# Side-chain edits in a nanobody directed at an HTH cro/C1-type domain-containing protein

Target, an HTH cro/C1-type domain-containing protein: MDGQELRRIRKKLDYNLRDFAEKVGISRAQLSKYEREVTGLSEERVNQIKQKIGLALVSECELHVHFDYL

Starting nanobody (VHH): QVQLVETGGGLVQAGGSLRLSCAASGSTSNILIMGWFRQAPGKEREFVATIFLLIDLIYYADSVKGRFTISRDNGKNMVYLQMHSLKPEDTAIYYCAALRYDKGSGRRYFVYWGQGTQVTVSS

Predicted complex (target, then binder):
Amino acid sequence: MDGQELRRIRKKLDYNLRDFAEKVGISRAQLSKYEREVTGLSEERVNQIKQKIGLALVSECELHVHFDYL
Amino acid sequence: QVQLVETGGGLVQAGGSLRLSCAASGSTSNILIMGWFRQAPGKEREFVATIFLLIDLIYYADSVKGRFTISRDNGKNMVYLQMHSLKPEDTAIYYCAALRYDKGSGRRYFVYWGQGTQVTVSS
């Protein structure tokens, strides 16, 4: 997942930069840098962002899915 | 509206394999999550596996880890559950589920369920 794909995901979920940054637990400035590809995304950072997106989707929809790690 | 149809269930001996398929049709463009749940007689429906389609994030129940694999095609309209090393305890009706995002100011989500497909594992 690169910065362009991250932006595509954010727009698909109908989030602005501020709200998405809050959901994935990074600053708005850092999110903007990732999406514009000013700063690279490490594999560890990618995994952290994916986990936060998954949690945000579960919390916003009343889909009760029991994950071993949640 | 989303319709989900499961196929691939059947009778198999313990240690055997089956592959379930779920075909989604209708308003599928905003499906974000697809997954499998199962219900054995006299038990509550339990989680088996999910895939978050936008990010390919996959989760499994502990009872199926290492034996079951969820996957999807490139179009996001088909999801599969490959089951190996089946046990009598895996006997259940297996349901496909989908979470669809309804675009709008309310960020509404809808959950759809298939009719289910029977999996029976004999000793």
């Amino acid at each position: 997942m690169d910065g362009q794909e991250l932006r595509r995901i954010r727009k698909k979920l109908d989030y602005n930069l501020r709200d998405f940054a809050e959901k994935v637990g990074i600053s708005r400035a850092q999110l903007s840098k990732y999406e514009r590809e000013v700063t690279g995304l490490s594999e560890e950072r990618v995994n952290q962002i994916k986990q936060k997106i998954g949690l945000a989707l579960v919390s916003e929809c009343e889909l009760h899915v029991h994950f071993d790690y949640l | 509206q989303v319709q989900l149809v499961e196929t691939g269930g059947g009778l198999v001996q313990a240690g055997g394999s089956l592959r379930l398929s779920c075909a989604a049709s209708g308003s599928t463009s905003n499906i974000l999550i697809m997954g499998w749940f199962r219900q054995a007689p006299g038990k509550e429906r339990e989680f088996v596996a999910t895939i978050f389609l936008l990010i390919d994030l996959i989760y499994y129940a502990d009872s199926v880890k290492g034996r079951f694999t969820i996957s999807r095609d490139n179009g996001k309209n088909m999801v599969y559950l490959q089951m190996h090393s089946l046990k009598p305890e895996d006997t259940a009706i297996y349901y496909c589920a989908a979470l669809r995002y309804d675009k709008g100011s309310g960020r509404r989500y809808f959950v759809y369920w298939g009719q289910g497909t029977q999996v029976t594992v004999s000793s």

The site comprised target helical residues around K12–L13 and K50–C61, with loop residues D14, Y15 and L63–F67. Binder CDR1 lay against target K12 and L13, CDR2 reached from there to F67, and CDR3 met L13–Y15, E60, C61 and L63. Numbering is sequential along each chain rather than by an antibody scheme.

All structures and binding outcomes here were computed, not measured. Each mutant was made from, and compared with, the best design up to that point, called the working design.

## 1. F52→V/Y101→F

Binder F52 (CDR2) lay against target G54, L57, V58 and F67, while Y101 (CDR3) hydrogen-bonded to target D14. The mutant was predicted to bind about as strongly as the working design and was not kept. V52 only grazed target L57, and F101 packed against L13 and D14. New nonpolar contact may have offset the losses.

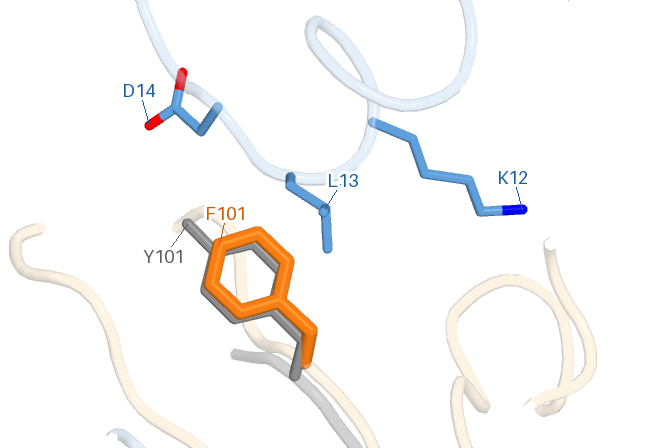
Y101→F near target K12, L13 and D14, with the old side chain gray, the new one orange and target residues blue. The close-ups each come from a single predicted structure, whose polar contacts are dashed; the description keeps to bonds found in a majority of the models.

## 2. Y109→F

Binder Y109 (CDR3) hydrogen-bonded to target E60 and rested on E60 and C61. When phenylalanine was introduced, predicted binding held steady, and the working design stood. F109 packed against target L57 and E60, and binder R107 gained a hydrogen bond to target Y15. The hydroxyl appeared dispensable.

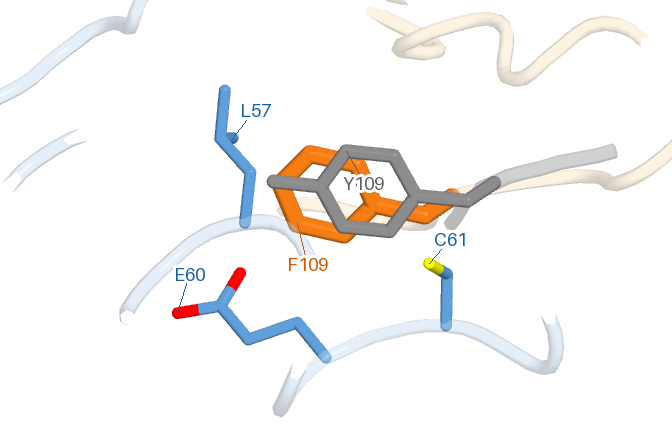
Y109→F beside target L57, E60 and C61.

## 3. L32→Y/R107→S

Binder L32 (CDR1) touched target L13. R107 (CDR3) hydrogen-bonded to the target backbone at L13 and D14 and lay against Y15. These edits weakened modelled binding and were dropped. The complex could not be placed reliably. Serine probably lacked arginine's reach, although the tyrosine may also have contributed.

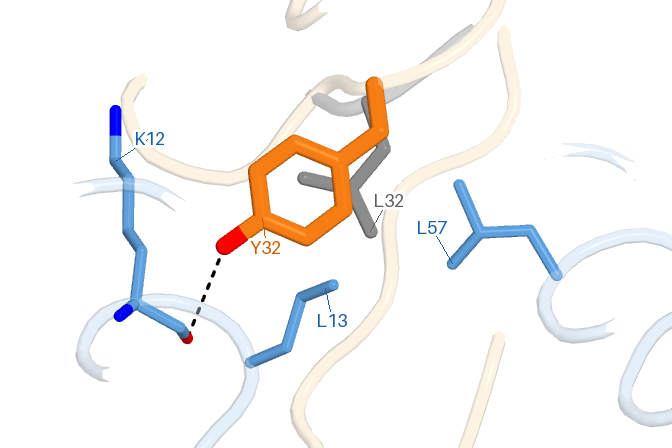
L32→Y with target K12, L13 and L57.

## 4. Y101→A/Y109→L

These CDR3 tyrosines packed against, and hydrogen-bonded to, target D14 and E60, respectively. The mutant lost predicted affinity and was discarded. Its binding geometry was uncertain. Since each hydroxyl had been removed before without evident cost, the lost side-chain bulk was the likelier cause.

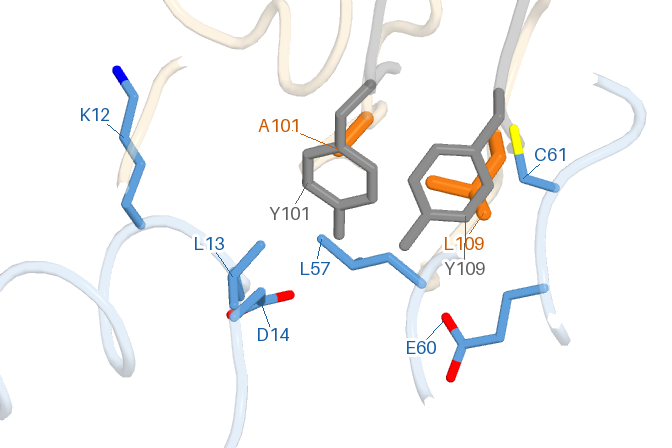
Y101→A/Y109→L among target K12–D14, L57, E60 and C61.

## 5. L32→W/Y59→M

Binder L32 contacted target L13, and Y59 (CDR2) contacted target F67. The mutant was expected to bind about as well as the working design, which was retained. W32 spread across target K12, L13 and L57, while M59 found no stable partner. Binder I55 gained contact with target I9, but S29 lost its backbone hydrogen bond to K12. Gains and losses possibly cancelled.

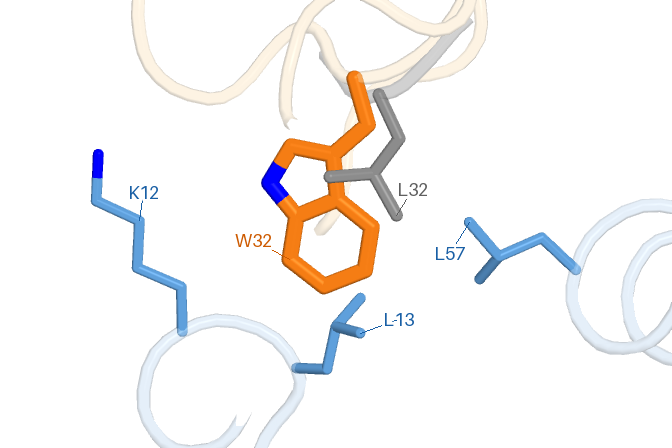
L32→W alongside target K12, L13 and L57.

## 6. T50→V/L99→F

Binder T50 (CDR2) brushed target V65 and F67, and L99 (CDR3) rested on target C61. With these edits, predicted binding improved, and the mutant became the working design. V50 packed against target F67, and F99 covered both C61 and L63, while binder V111 lost its L63 contact. Both edits plausibly suited this nonpolar stretch, though their contributions were not separated.

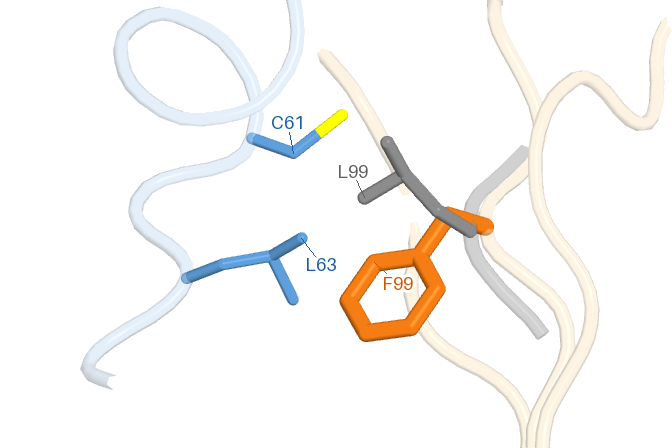
L99→F next to target C61 and L63.

## 7. L54→W/L57→D

In CDR2, binder L54 lay against target K12 and L13, and binder L57 skimmed target K50 and G54. The edits sharply weakened computed binding and were rejected. No dependable arrangement emerged. The indole may have crowded the target helix, or the aspartate may have been costly to shield from water.

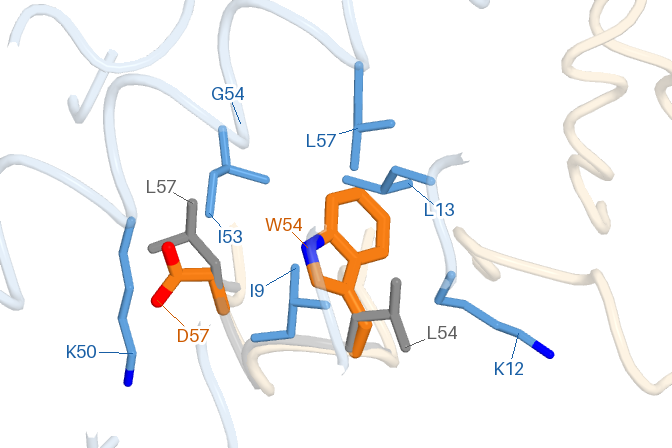
L54→W/L57→D laid onto the earlier design's pose, with target I9, K12, L13, K50, I53, G54 and L57.

## 8. L54→V/Y109→F

Binder L54 touched target K12 and L13, while Y109 touched target L57, E60 and C61 and hydrogen-bonded to E60. The mutant kept its predicted affinity and was not adopted. V54 packed against target I9 and K12, and F109 against E60 and C61. Binder V50 lost contact with target F67, and I55 lost its backbone hydrogen bond to K50. A smaller aliphatic residue apparently sufficed at position 54.

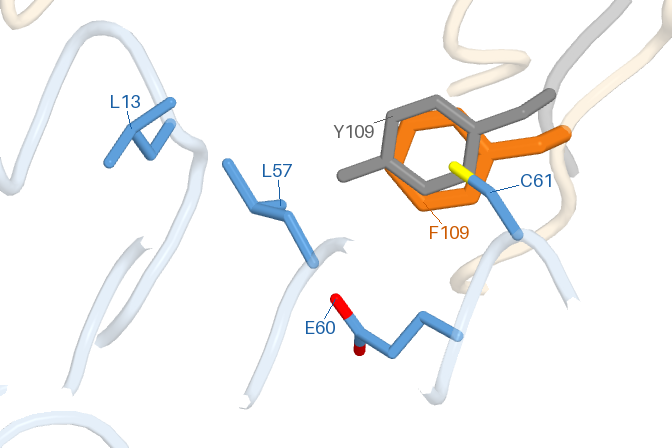
Y109→F with target L13, L57, E60 and C61.

## 9. F52→W/R107→W

Binder F52 lay on target G54, L57 and V58. R107 hydrogen-bonded to target L13, D14 and Y15 and formed a salt bridge with E60. The mutant was predicted to bind far less strongly than the working design and was set aside. Its placement was unresolved. Tryptophan may have been too bulky at position 52, and at 107 it removed a positive charge near target E60.

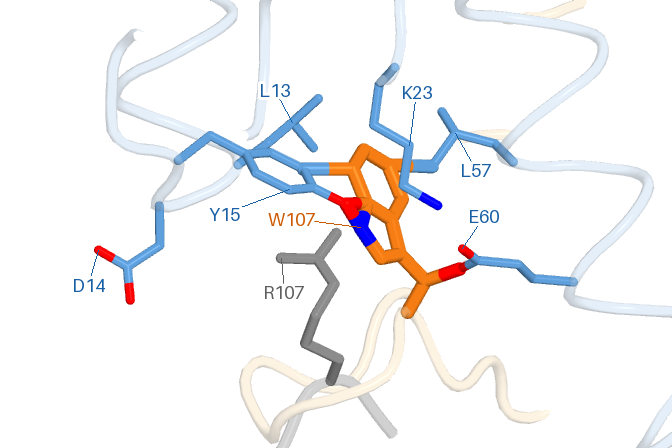
R107→W amid target L13–Y15, K23, L57 and E60.

## 10. I33→F/G104→S

Binder I33 (CDR1) lightly touched target L57, C61 and L63, and G104 (CDR3) grazed target D14. When both were replaced, modelled binding declined, so neither edit was kept. No reliable complex was obtained. The ring may have lacked room, or serine may have restricted the loop's backbone.

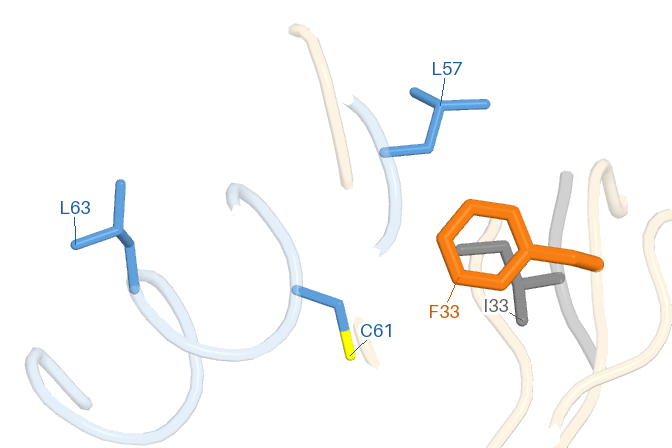
I33→F facing target L57, C61 and L63.

## 11. L54→S/F99→W

Binder L54 packed against target K12 and L13, and F99 against target C61 and L63. The edits weakened predicted binding and were abandoned. W99 kept both contacts and added a hydrogen bond to the C61 backbone, whereas S54 merely brushed target E5. Binder L32 shifted from target L13 to K12, and I33 gained target L57, but N30 lost its K12 hydrogen bond and F52 its V58 contact. Lost nonpolar packing at position 54 was a plausible, though unisolated, cause.

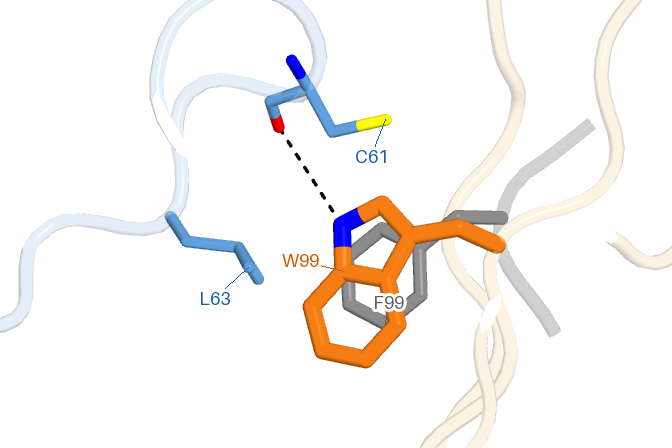
F99→W against target C61 and L63.

## 12. R107→K

Binder R107 hydrogen-bonded to target L13, D14 and Y15 and paired with E60. The mutant retained its computed affinity, and the working design stayed unchanged. K107 made only slight contact with target Y15, and binder L32 left target L13. Arginine's hydrogen bonds thus seemed unnecessary, perhaps because a long, positive side chain was enough.

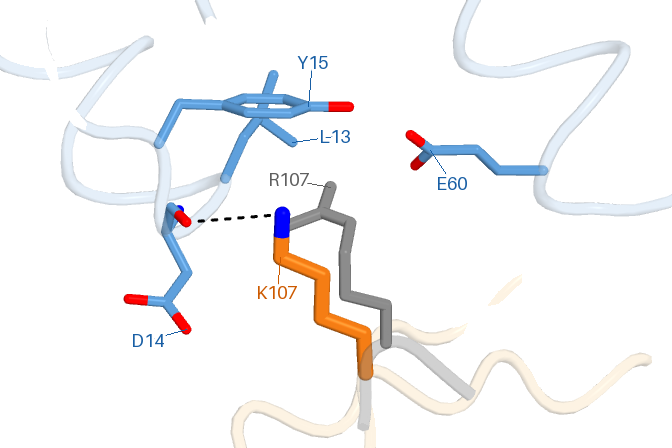
R107→K near target L13–Y15 and E60.

## 13. Y59→G

Binder Y59 lay against target F67, Y69 and L70. The mutant was predicted to bind more strongly than the working design and replaced it. G59 had no persistent target contact, and binder F47 and V50 both lost contact with target F67. The contacts did not explain the gain, although removing the ring may have relieved crowding.

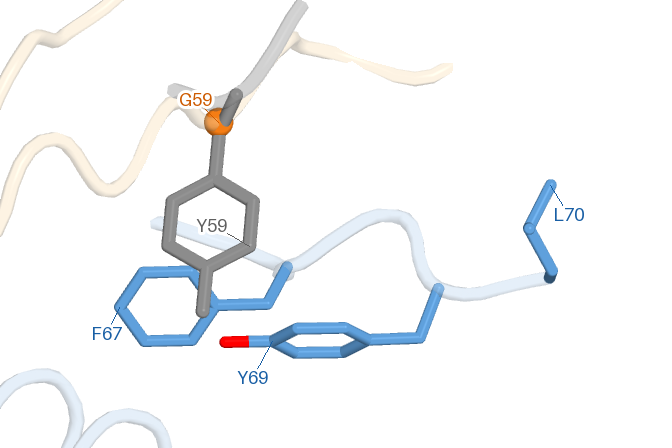
Y59→G beside target F67, Y69 and L70.

## 14. L54→D

Binder L54 rested on target K12 and L13. When aspartate was introduced, predicted binding fell steeply, and the edit was dropped. The binder could not be positioned with confidence. Despite nearby target R8 and K12, this spot apparently favored nonpolar packing over charge pairing, consistent with the valine and serine mutants.

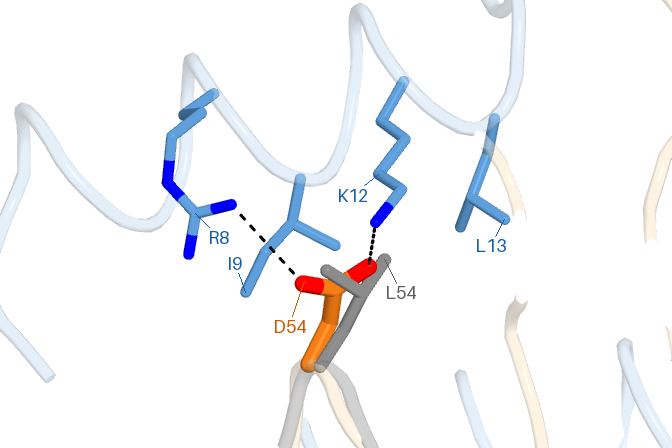
L54→D among target R8, I9, K12 and L13.

## 15. F52→I/Y101→L

Binder F52 touched target G54, L57, V58 and F67, and Y101 packed against and hydrogen-bonded to target D14. The edits strengthened modelled binding and were carried forward. I52 packed against target F67, L101 against L13, and V50 against V65. Hydrogen bonds from binder N30 to target K12 and from I55 to K50 disappeared. Better aliphatic fit may have outweighed these losses, but neither edit was tested alone.

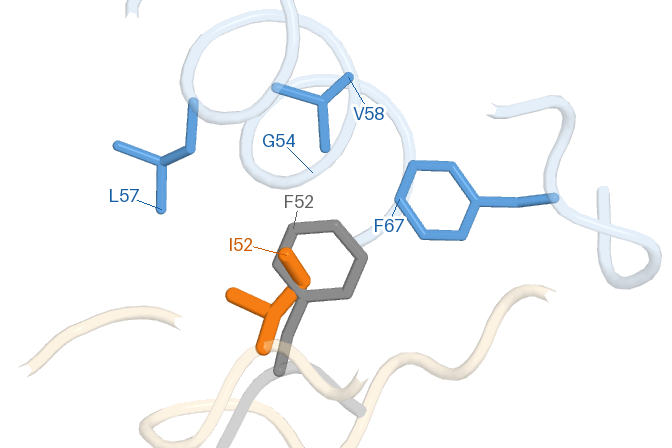
F52→I with target G54, L57, V58 and F67.

## 16. I58→T/F99→L

Binder I58 (CDR2) skimmed target F67 and D68, and F99 covered target C61 and L63. The mutant lost much of its predicted affinity and was not kept. T58 remained marginal, while L99 touched only C61. Binder I52 gained contact with target G54, and K103 hydrogen-bonded to the K11 backbone. Uncovering target L63 probably hurt, although an effect of threonine on CDR2 could not be excluded.

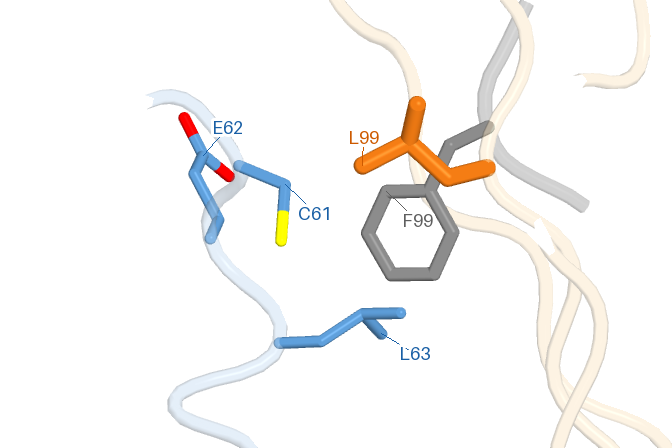
F99→L next to target C61, E62 and L63.

## Final design and target preferences

The best design, mutant 15, carried T50→V/F52→I/Y59→G/L99→F/Y101→L. It was predicted to bind far more strongly than the starting nanobody, with a confidently modelled interface.

Final sequence: QVQLVETGGGLVQAGGSLRLSCAASGSTSNILIMGWFRQAPGKEREFVAVIILLIDLIGYADSVKGRFTISRDNGKNMVYLQMHSLKPEDTAIYYCAAFRLDKGSGRRYFVYWGQGTQVTVSS

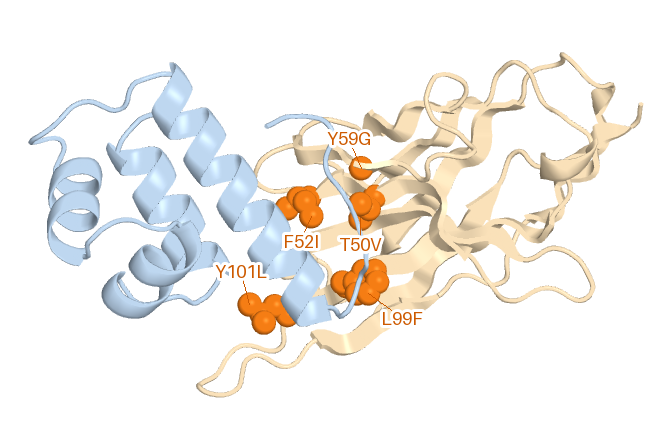
The final complex, with the target pale blue, the binder pale orange and side chains differing from the start as orange spheres.

The predictions favored nonpolar cover for two target patches. Around target K12 and L13, binder L32, L54 and L101 supplied it, with valine tolerated at position 54. Along target C61–F67, the favored combination was F99 over C61 and L63, with aliphatic V50 and I52 against V65 and F67. Glycine outperformed tyrosine at binder position 59. Near target Y15 and E60, the predictions favored a long, positive residue at 107 and an aromatic ring at 109, whose hydroxyl was optional.

The clearest edit to avoid was aspartate at binder position 54. Serine or tryptophan at 54 or 107, tryptophan at 52, phenylalanine at 33, alanine at 101 with leucine at 109, and a return to leucine at 99 were also disfavored, though only in paired edits. Overall, predicted binding appeared to depend more on well-fitted nonpolar side chains than on individual hydrogen bonds.